The starting design was a 64-residue minibinder, two helices joined by a loop, lying against a mostly helical face of an SCP2 domain-containing protein from Chloroflexota.

Target sequence: MAVFKDSQQFYDTVGELMQRAKTDPAIGPKIAKSGVIIQFKYTDPEAMTTVNAKAKPTQPGAFVDVVNGPTDLKPDIQMTMQADVAHQFWQGKLNLVEALAKKKIILKGNQLKVLGLLPAVEPLYKKYPELLKEKGMENLISN

Starting binder: SEELEEEMEFLRAAEPQLVKNMAEFAENPSDDDPEEVREYFAERIEALREEIREQEEKLRAARQ

Co-folded model of the target and the binder:
Amino acid sequence: MAVFKDSQQFYDTVGELMQRAKTDPAIGPKIAKSGVIIQFKYTDPEAMTTVNAKAKPTQPGAFVDVVNGPTDLKPDIQMTMQADVAHQFWQGKLNLVEALAKKKIILKGNQLKVLGLLPAVEPLYKKYPELLKEKGMENLISN
Amino acid sequence: SEELEEEMEFLRAAEPQLVKNMAEFAENPSDDDPEEVREYFAERIEALREEIREQEEKLRAARQ
Repeated sequence: MAVFKDSQQFYDTVGELMQRAKTDPAIGPKIAKSGVIIQFKYTDPEAMTTVNAKAKPTQPGAFVDVVNGPTDLKPDIQMTMQADVAHQFWQGKLNLVEALAKKKIILKGNQLKVLGLLPAVEPLYKKYPELLKEKGMENLISN
Repeated sequence: SEELEEEMEFLRAAEPQLVKNMAEFAENPSDDDPEEVREYFAERIEALREEIREQEEKLRAARQ
């Protein structure tokens, strides 16, 4: 059973989490150091988020740029997964190595760079359930 | 070489994450094909260690 009813709901939750991360001083600077463009392609529903740590950010207070939706940016790293997989990941419930091995996540590009970024995004595992509660979607926090 | 040093920082951070992921998997293995995950991990840790050695050589060469 799909977690998200449509792409807009996905952008309002997982997509919004990424927008909040770009201005978070505990997270954003560490992602900016990666120096890459990471694109997340999602299915069921279809969605796309692109994080640009390669160029100087273009928005006030941002350490990186985040684009929810289509973009002409060419990613250095592309990760493809069902939206439900991203939902599990941001709750801290997904073993990334297992997901890659079982092809729940398809990664094109430097896997080692993604693994090295995991400590930087760890605070988001707490923030994502809080965001869901804030939006009245705490029923999604189940398995 | 600032770029090289930043790349080394990410590579060195990757090893404890791989080890953590495998330890977590070992404590609660999937009931499908756990050997597939173990083989994938073995390949990733070996590739990581080789990449670290290669980047350390590049960094030493750049400092000369």

Every structure and binding outcome here came from computation, not from experiment.

On helix 1, binder F10 lay against target K33, S34, G116 and L117, while binder L11, A13, A14, Q17 and L18 followed the target from L112 to P119. Binder E7 formed a salt bridge with target K113, binder N21 hydrogen-bonded to target N95, L96 and V97, and binder F25 rested on target E98. The binder's loop held target K102 through S30 and D32. On helix 2, binder V37 met target E98 and K102, and binder L48 and E51 leaned on target L112. Binder Y40 covered target V97, L100 and A101 and hydrogen-bonded to target Q111.

Each mutant was made from the best design so far, called the parent.

## Mutant 1: E36L and F41Y

With E36L and F41Y, the binder was predicted to bind far less strongly. In the parent, these helix 2 residues only grazed target A101 and V97, respectively. The mutant could not be placed reliably on the target, and such light contacts did not explain so large a loss. Neither change was kept.

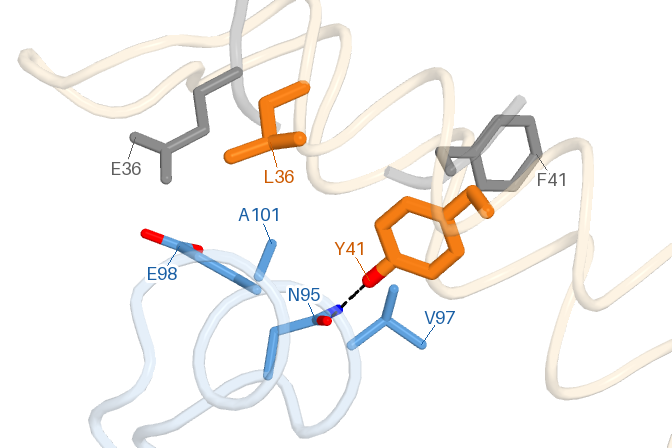
E36L and F41Y, with old side chains in gray, new ones in orange, and target N95, V97, E98 and A101 in blue. Throughout, dashed lines are the polar contacts of just the one model drawn; only those that persist from model to model count as bonds in the text.

## Mutant 2: L48M

Set against the parent, L48M bound more weakly in the prediction and was dropped. Binder L48 had rested on target L112, and with methionine no dependable complex emerged. Both side chains are hydrophobic, so leucine's branched, less flexible shape may have mattered.

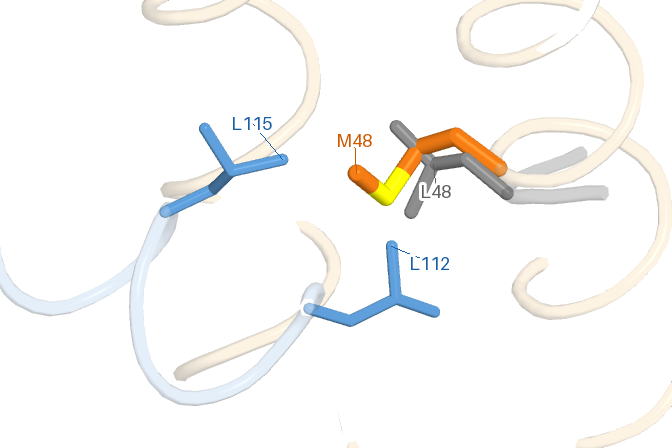
L48M beside target L112 and L115.

## Mutant 3: E36Q

The E36Q mutant was expected to associate about as readily as the parent, which stayed in place. Binder E36 had only brushed target A101, whereas glutamine hydrogen-bonded to its backbone. An amide can donate a bond that a carboxylate cannot, but competition with water may have left little net gain.

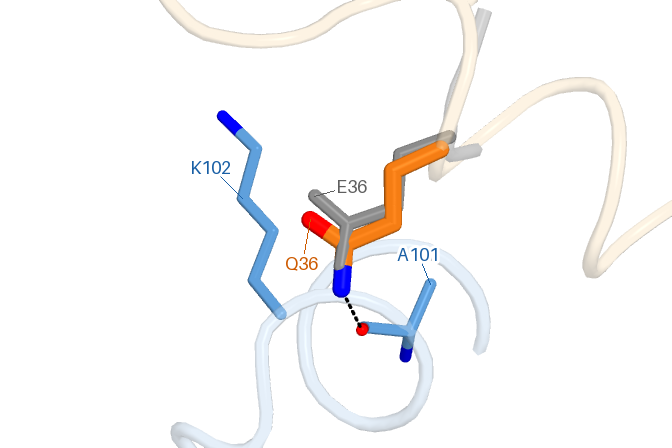
E36Q near target A101 and K102.

## Mutant 4: F10Y

When F10Y was introduced, predicted binding became weaker, and the change was discarded. Binder F10 had sat among target K33, S34, G116 and L117, while the mutant had no trustworthy placement. Tyrosine adds only a hydroxyl, suggesting that this site disfavored extra length or polarity.

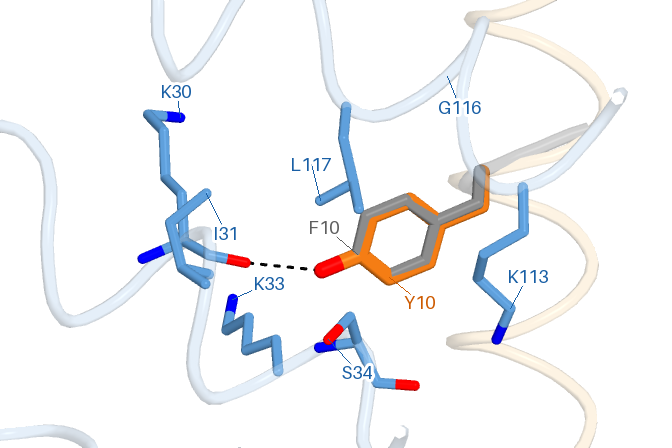
F10Y among target residues including K33, S34, G116 and L117.

## Mutant 5: F10L and R44V

Compared with the parent, the mutant carrying F10L and R44V was predicted to bind more tightly, and it became the new parent. Binder L10 kept contact with target S34 and L117. On helix 2, binder R44 had skimmed target Q111, and valine lightly touched target L112 and L115 as well. Binder V37 gained target A101, while binder N21 lost its hydrogen bond to the backbone of target L96.

Smaller aliphatic side chains may have suited these leucine-rich surfaces, but neither change was tried alone, so neither could take the credit.

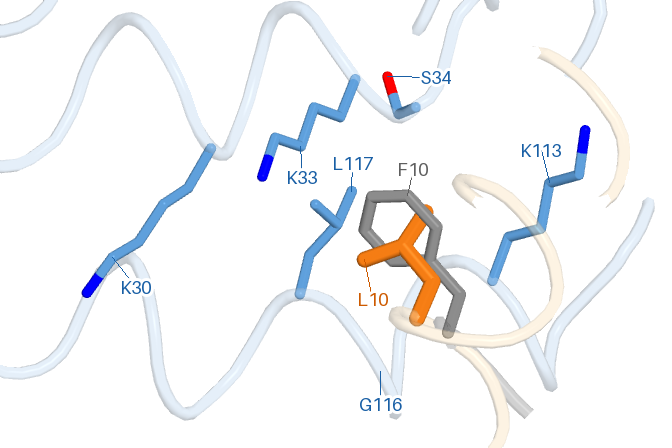
F10L among target residues including S34, K113, G116 and L117.

## Mutant 6: E9L and F25T

The mutant with E9L and F25T was modelled as associating far less readily and was set aside. In the parent, binder E9 formed a salt bridge with target K33, and binder F25 lay on target E98. No reliable arrangement was found for the mutant. Leucine has no charge and threonine lacks the ring's broad surface, so either loss could have contributed.

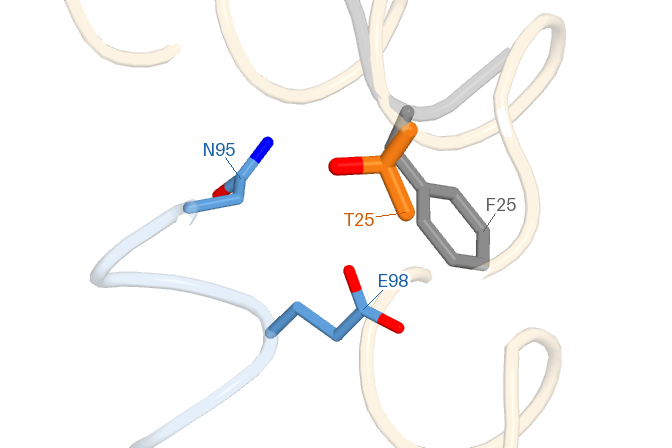
F25T near target N95 and E98, with the mutant laid onto the parent's pose.

## Mutant 7: E7F and F25Y

Given E7F and F25Y, the binder was expected to bind far less strongly, so the parent stood. Binder F7 touched target S34 and K113 but could not keep glutamate's salt bridge to that lysine. Binder Y25 still met target E98. Binder L10 traded target S34 and L117 for K30, and binder A14 traded target L115 for P119, suggesting that helix 1 had shifted out of its seat.

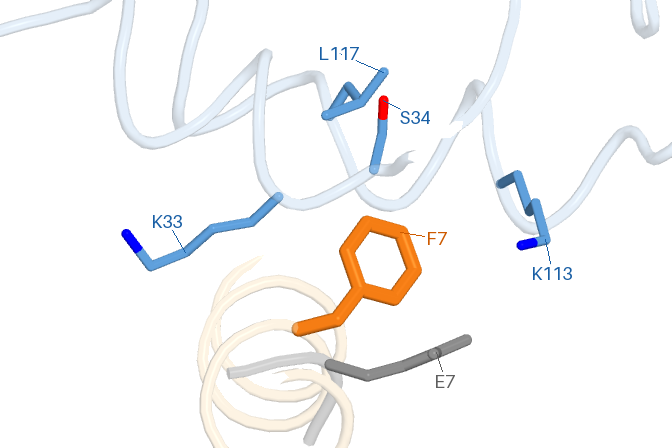
E7F near target K33, S34, K113 and L117, with the parent laid onto the new pose.

## Mutant 8: D32K and R49K

Against the parent, D32K with R49K gave much weaker computed binding, and both were dropped. Binder D32 had no steady contact in this parent, and position 49 had none before or after. The new K32 just reached target K102, and binder V37 lost target A101, although binder F41 gained target V97. Repulsion between binder K32 and target K102 was a plausible cause, but it was not isolated.

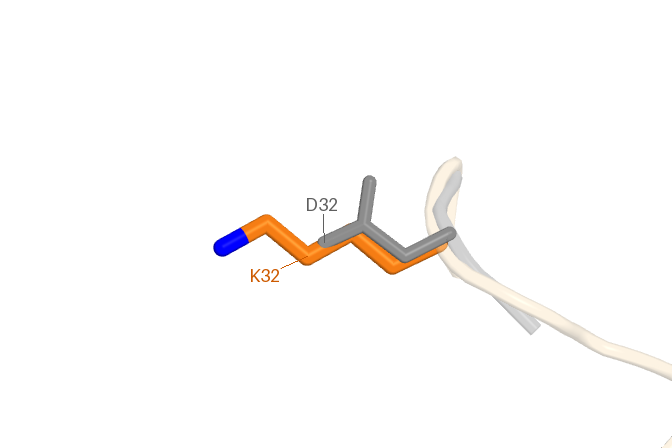
D32K, with no target residue close enough to be drawn.

## Mutant 9: V37D

The V37D mutant was predicted to associate far less readily and was rejected. Binder V37 had nestled against target E98, A101 and K102, and the mutant could not be positioned with confidence. Aspartate probably paid for shedding water and for bringing a negative charge beside target E98.

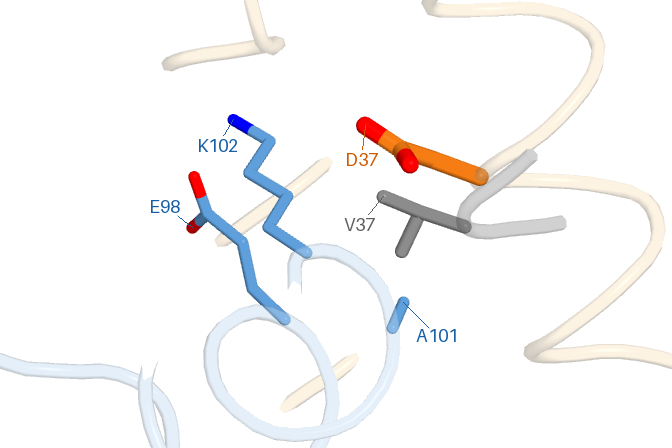
V37D beside target E98, A101 and K102.

## Mutant 10: E6D

With E6D, the binder was predicted to bind more strongly, and this mutant became the parent. Binder E6 had only grazed target K33, whereas aspartate settled against it. Binder D32 regained its salt bridge to target K102, while binder V37 lost target A101. The shorter acid may have fitted the lysine better, though the restored loop contact could also have contributed.

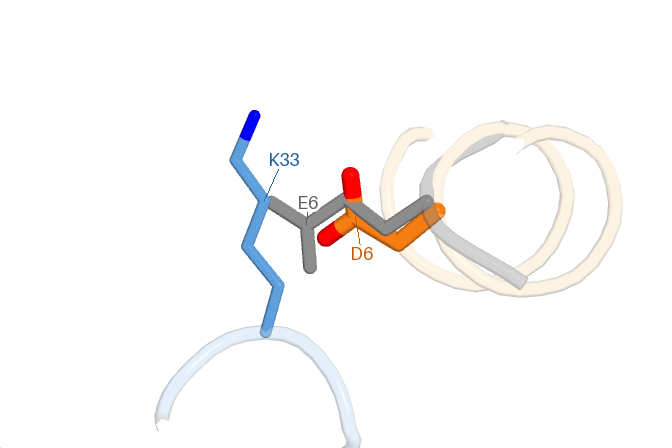
E6D beside target K33.

## Mutant 11: Y40K and E51Q

Relative to the parent, Y40K with E51Q bound far more weakly in the model, and neither was kept. Binder K40 still touched target V97 and A101 but lost tyrosine's contact with target L100 and its hydrogen bond to target Q111. Binder N21 also lost contacts with target N95 and V97. Because binder Q51 stayed on target L112, the missing tyrosine looked the likelier cause, though the pair could not prove it.

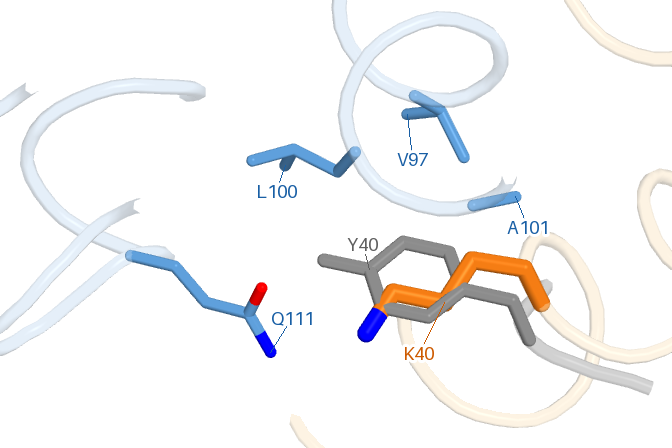
Y40K among target V97, L100, A101 and Q111.

## Mutant 12: F25Y

The mutant with F25Y alone was expected to associate less readily, so phenylalanine stayed. Either ring lay against target E98. Binder V37 and F41 gained target A101 and V97, respectively, while binder Q17 lost target P119. These mixed shifts did not clearly explain the decline.

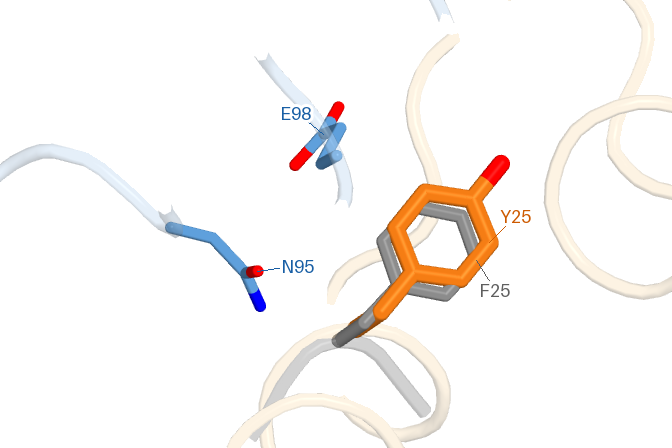
F25Y near target N95 and E98.

## Mutant 13: E7S and E51V

When E7S and E51V were introduced, predicted binding fell sharply, and both were discarded. Binder E7 had paired with target K113, and binder E51 had leaned on target L112. The mutant's placement was uncertain. Like phenylalanine earlier, serine could not form the salt bridge, which hinted that the charge mattered, but both mutants carried a second change.

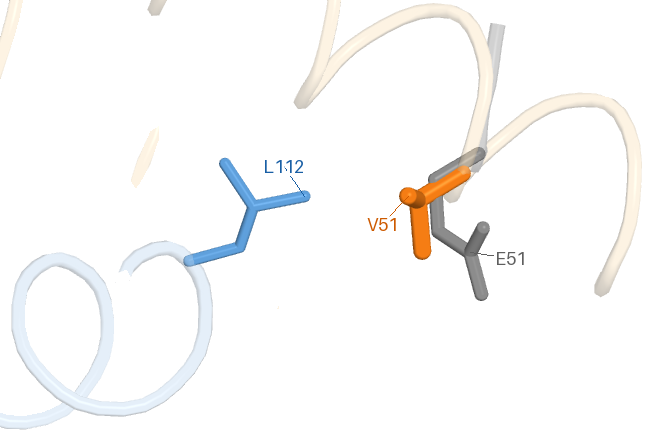
E51V near target L112, with the mutant laid onto the parent's pose.

## Mutant 14: Q17A and E24D

The mutant with Q17A and E24D bound about the same as the parent in the prediction and was not adopted. Binder A17 kept glutamine's contacts with target L118 and P119, suggesting that a long side chain was unnecessary. Either acid at binder position 24 only brushed target N95. Elsewhere, gains and losses may have cancelled: binder K20 lost its salt bridge to target E122, binder A13 gained target G116, and binder N21 exchanged a hydrogen bond to target N95 for bonds to the backbone of target L96 and V97.

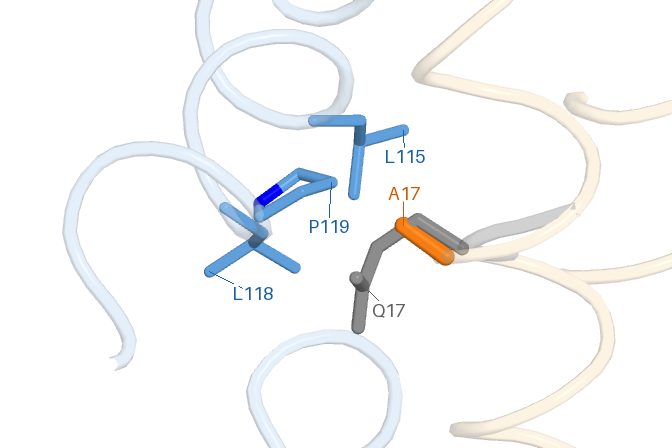
Q17A near target L115, L118 and P119.

## Mutant 15: I45F

The I45F mutant was predicted to associate more readily and became the parent. Neither side chain at this helix 2 position made steady contact with the target, yet binder A13 gained target G116 and binder F41 gained target V97. The benefit was presumably indirect, perhaps through the way the binder's helices fitted together.

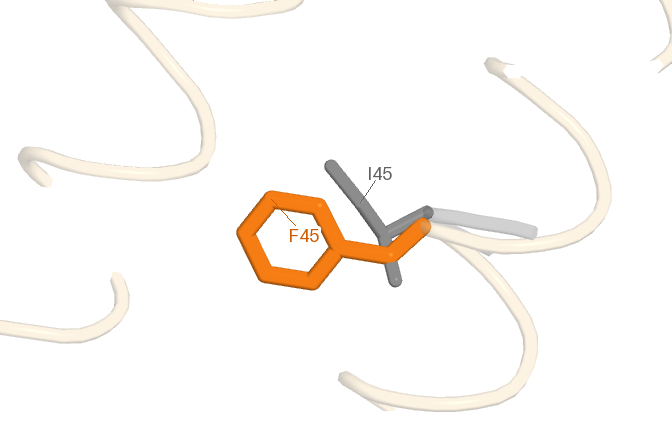
I45F, with no target residue near enough to be drawn.

## Mutant 16: P29L

With P29L, the binder was expected to bind far less strongly, so proline stayed. Neither residue at this loop position held steady contact with the target. However, binder S30 and N21 lost hydrogen bonds to target K102 and N95, respectively, and binder L10 lost target K113. Proline restricts the backbone and may have held the loop in a shape that positioned these residues.

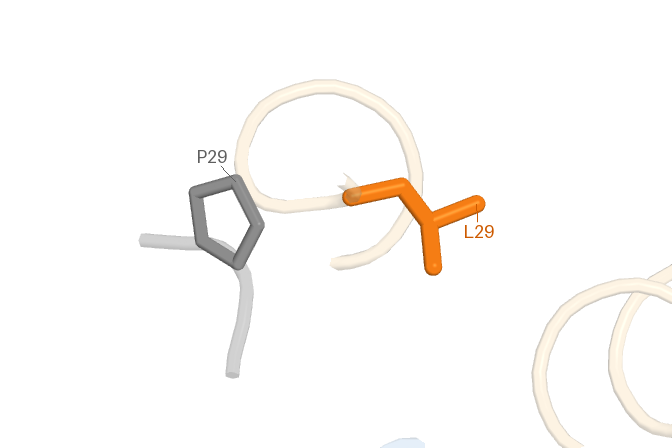
P29L, with the parent laid onto the new pose and no target residue close enough to be drawn.

## The resulting design

The best design was mutant 15, which carried E6D, F10L, R44V and I45F. It was predicted to bind far better than the start, with a confidently modelled interface.

Final binder: SEELEDEMELLRAAEPQLVKNMAEFAENPSDDDPEEVREYFAEVFEALREEIREQEEKLRAARQ

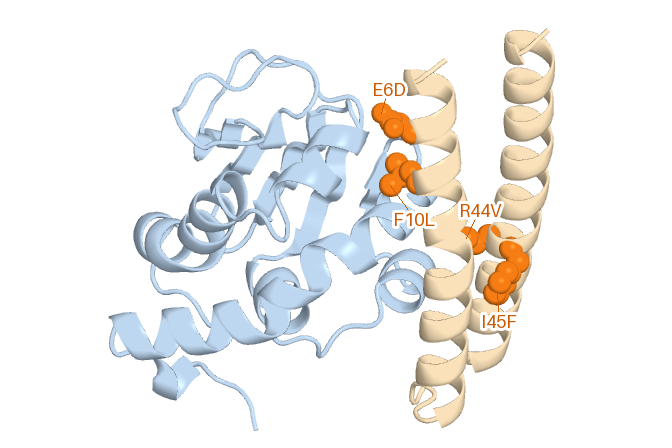
The whole final complex, with the target in pale blue, the binder in pale orange and side chains that differ from the start as orange spheres.

The predictions favored a largely hydrophobic interface shared between both binder helices. Helix 1 offered leucine at 10 against target K113, G116 and L117, small alanines at 13 and 14, and phenylalanine at 25 against target E98. Helix 2 offered valine at 37, tyrosine at 40 to cover target V97, L100 and A101 and bond to target Q111, phenylalanine at 41, and leucine at 48 against target L112. Binder L10 was favored together with V44.

Polar contacts completed the favored design: binder acids at 6, 7, 9 and 32 faced target K33, K113 and K102, binder K20 paired with target E122, and binder N21 and S30 supplied hydrogen bonds. Binder P29 and F45 were preferred even without steady target contact, while positions 17, 24 and 36 tolerated some change.

The predictions argued against an acid at binder position 37, tyrosine at 10 or 25, methionine at 48 and leucine at 29. Less certainly, because those changes came in pairs, they also disfavored lysine at 32 or 40 and removal of the acids that faced the target's lysines.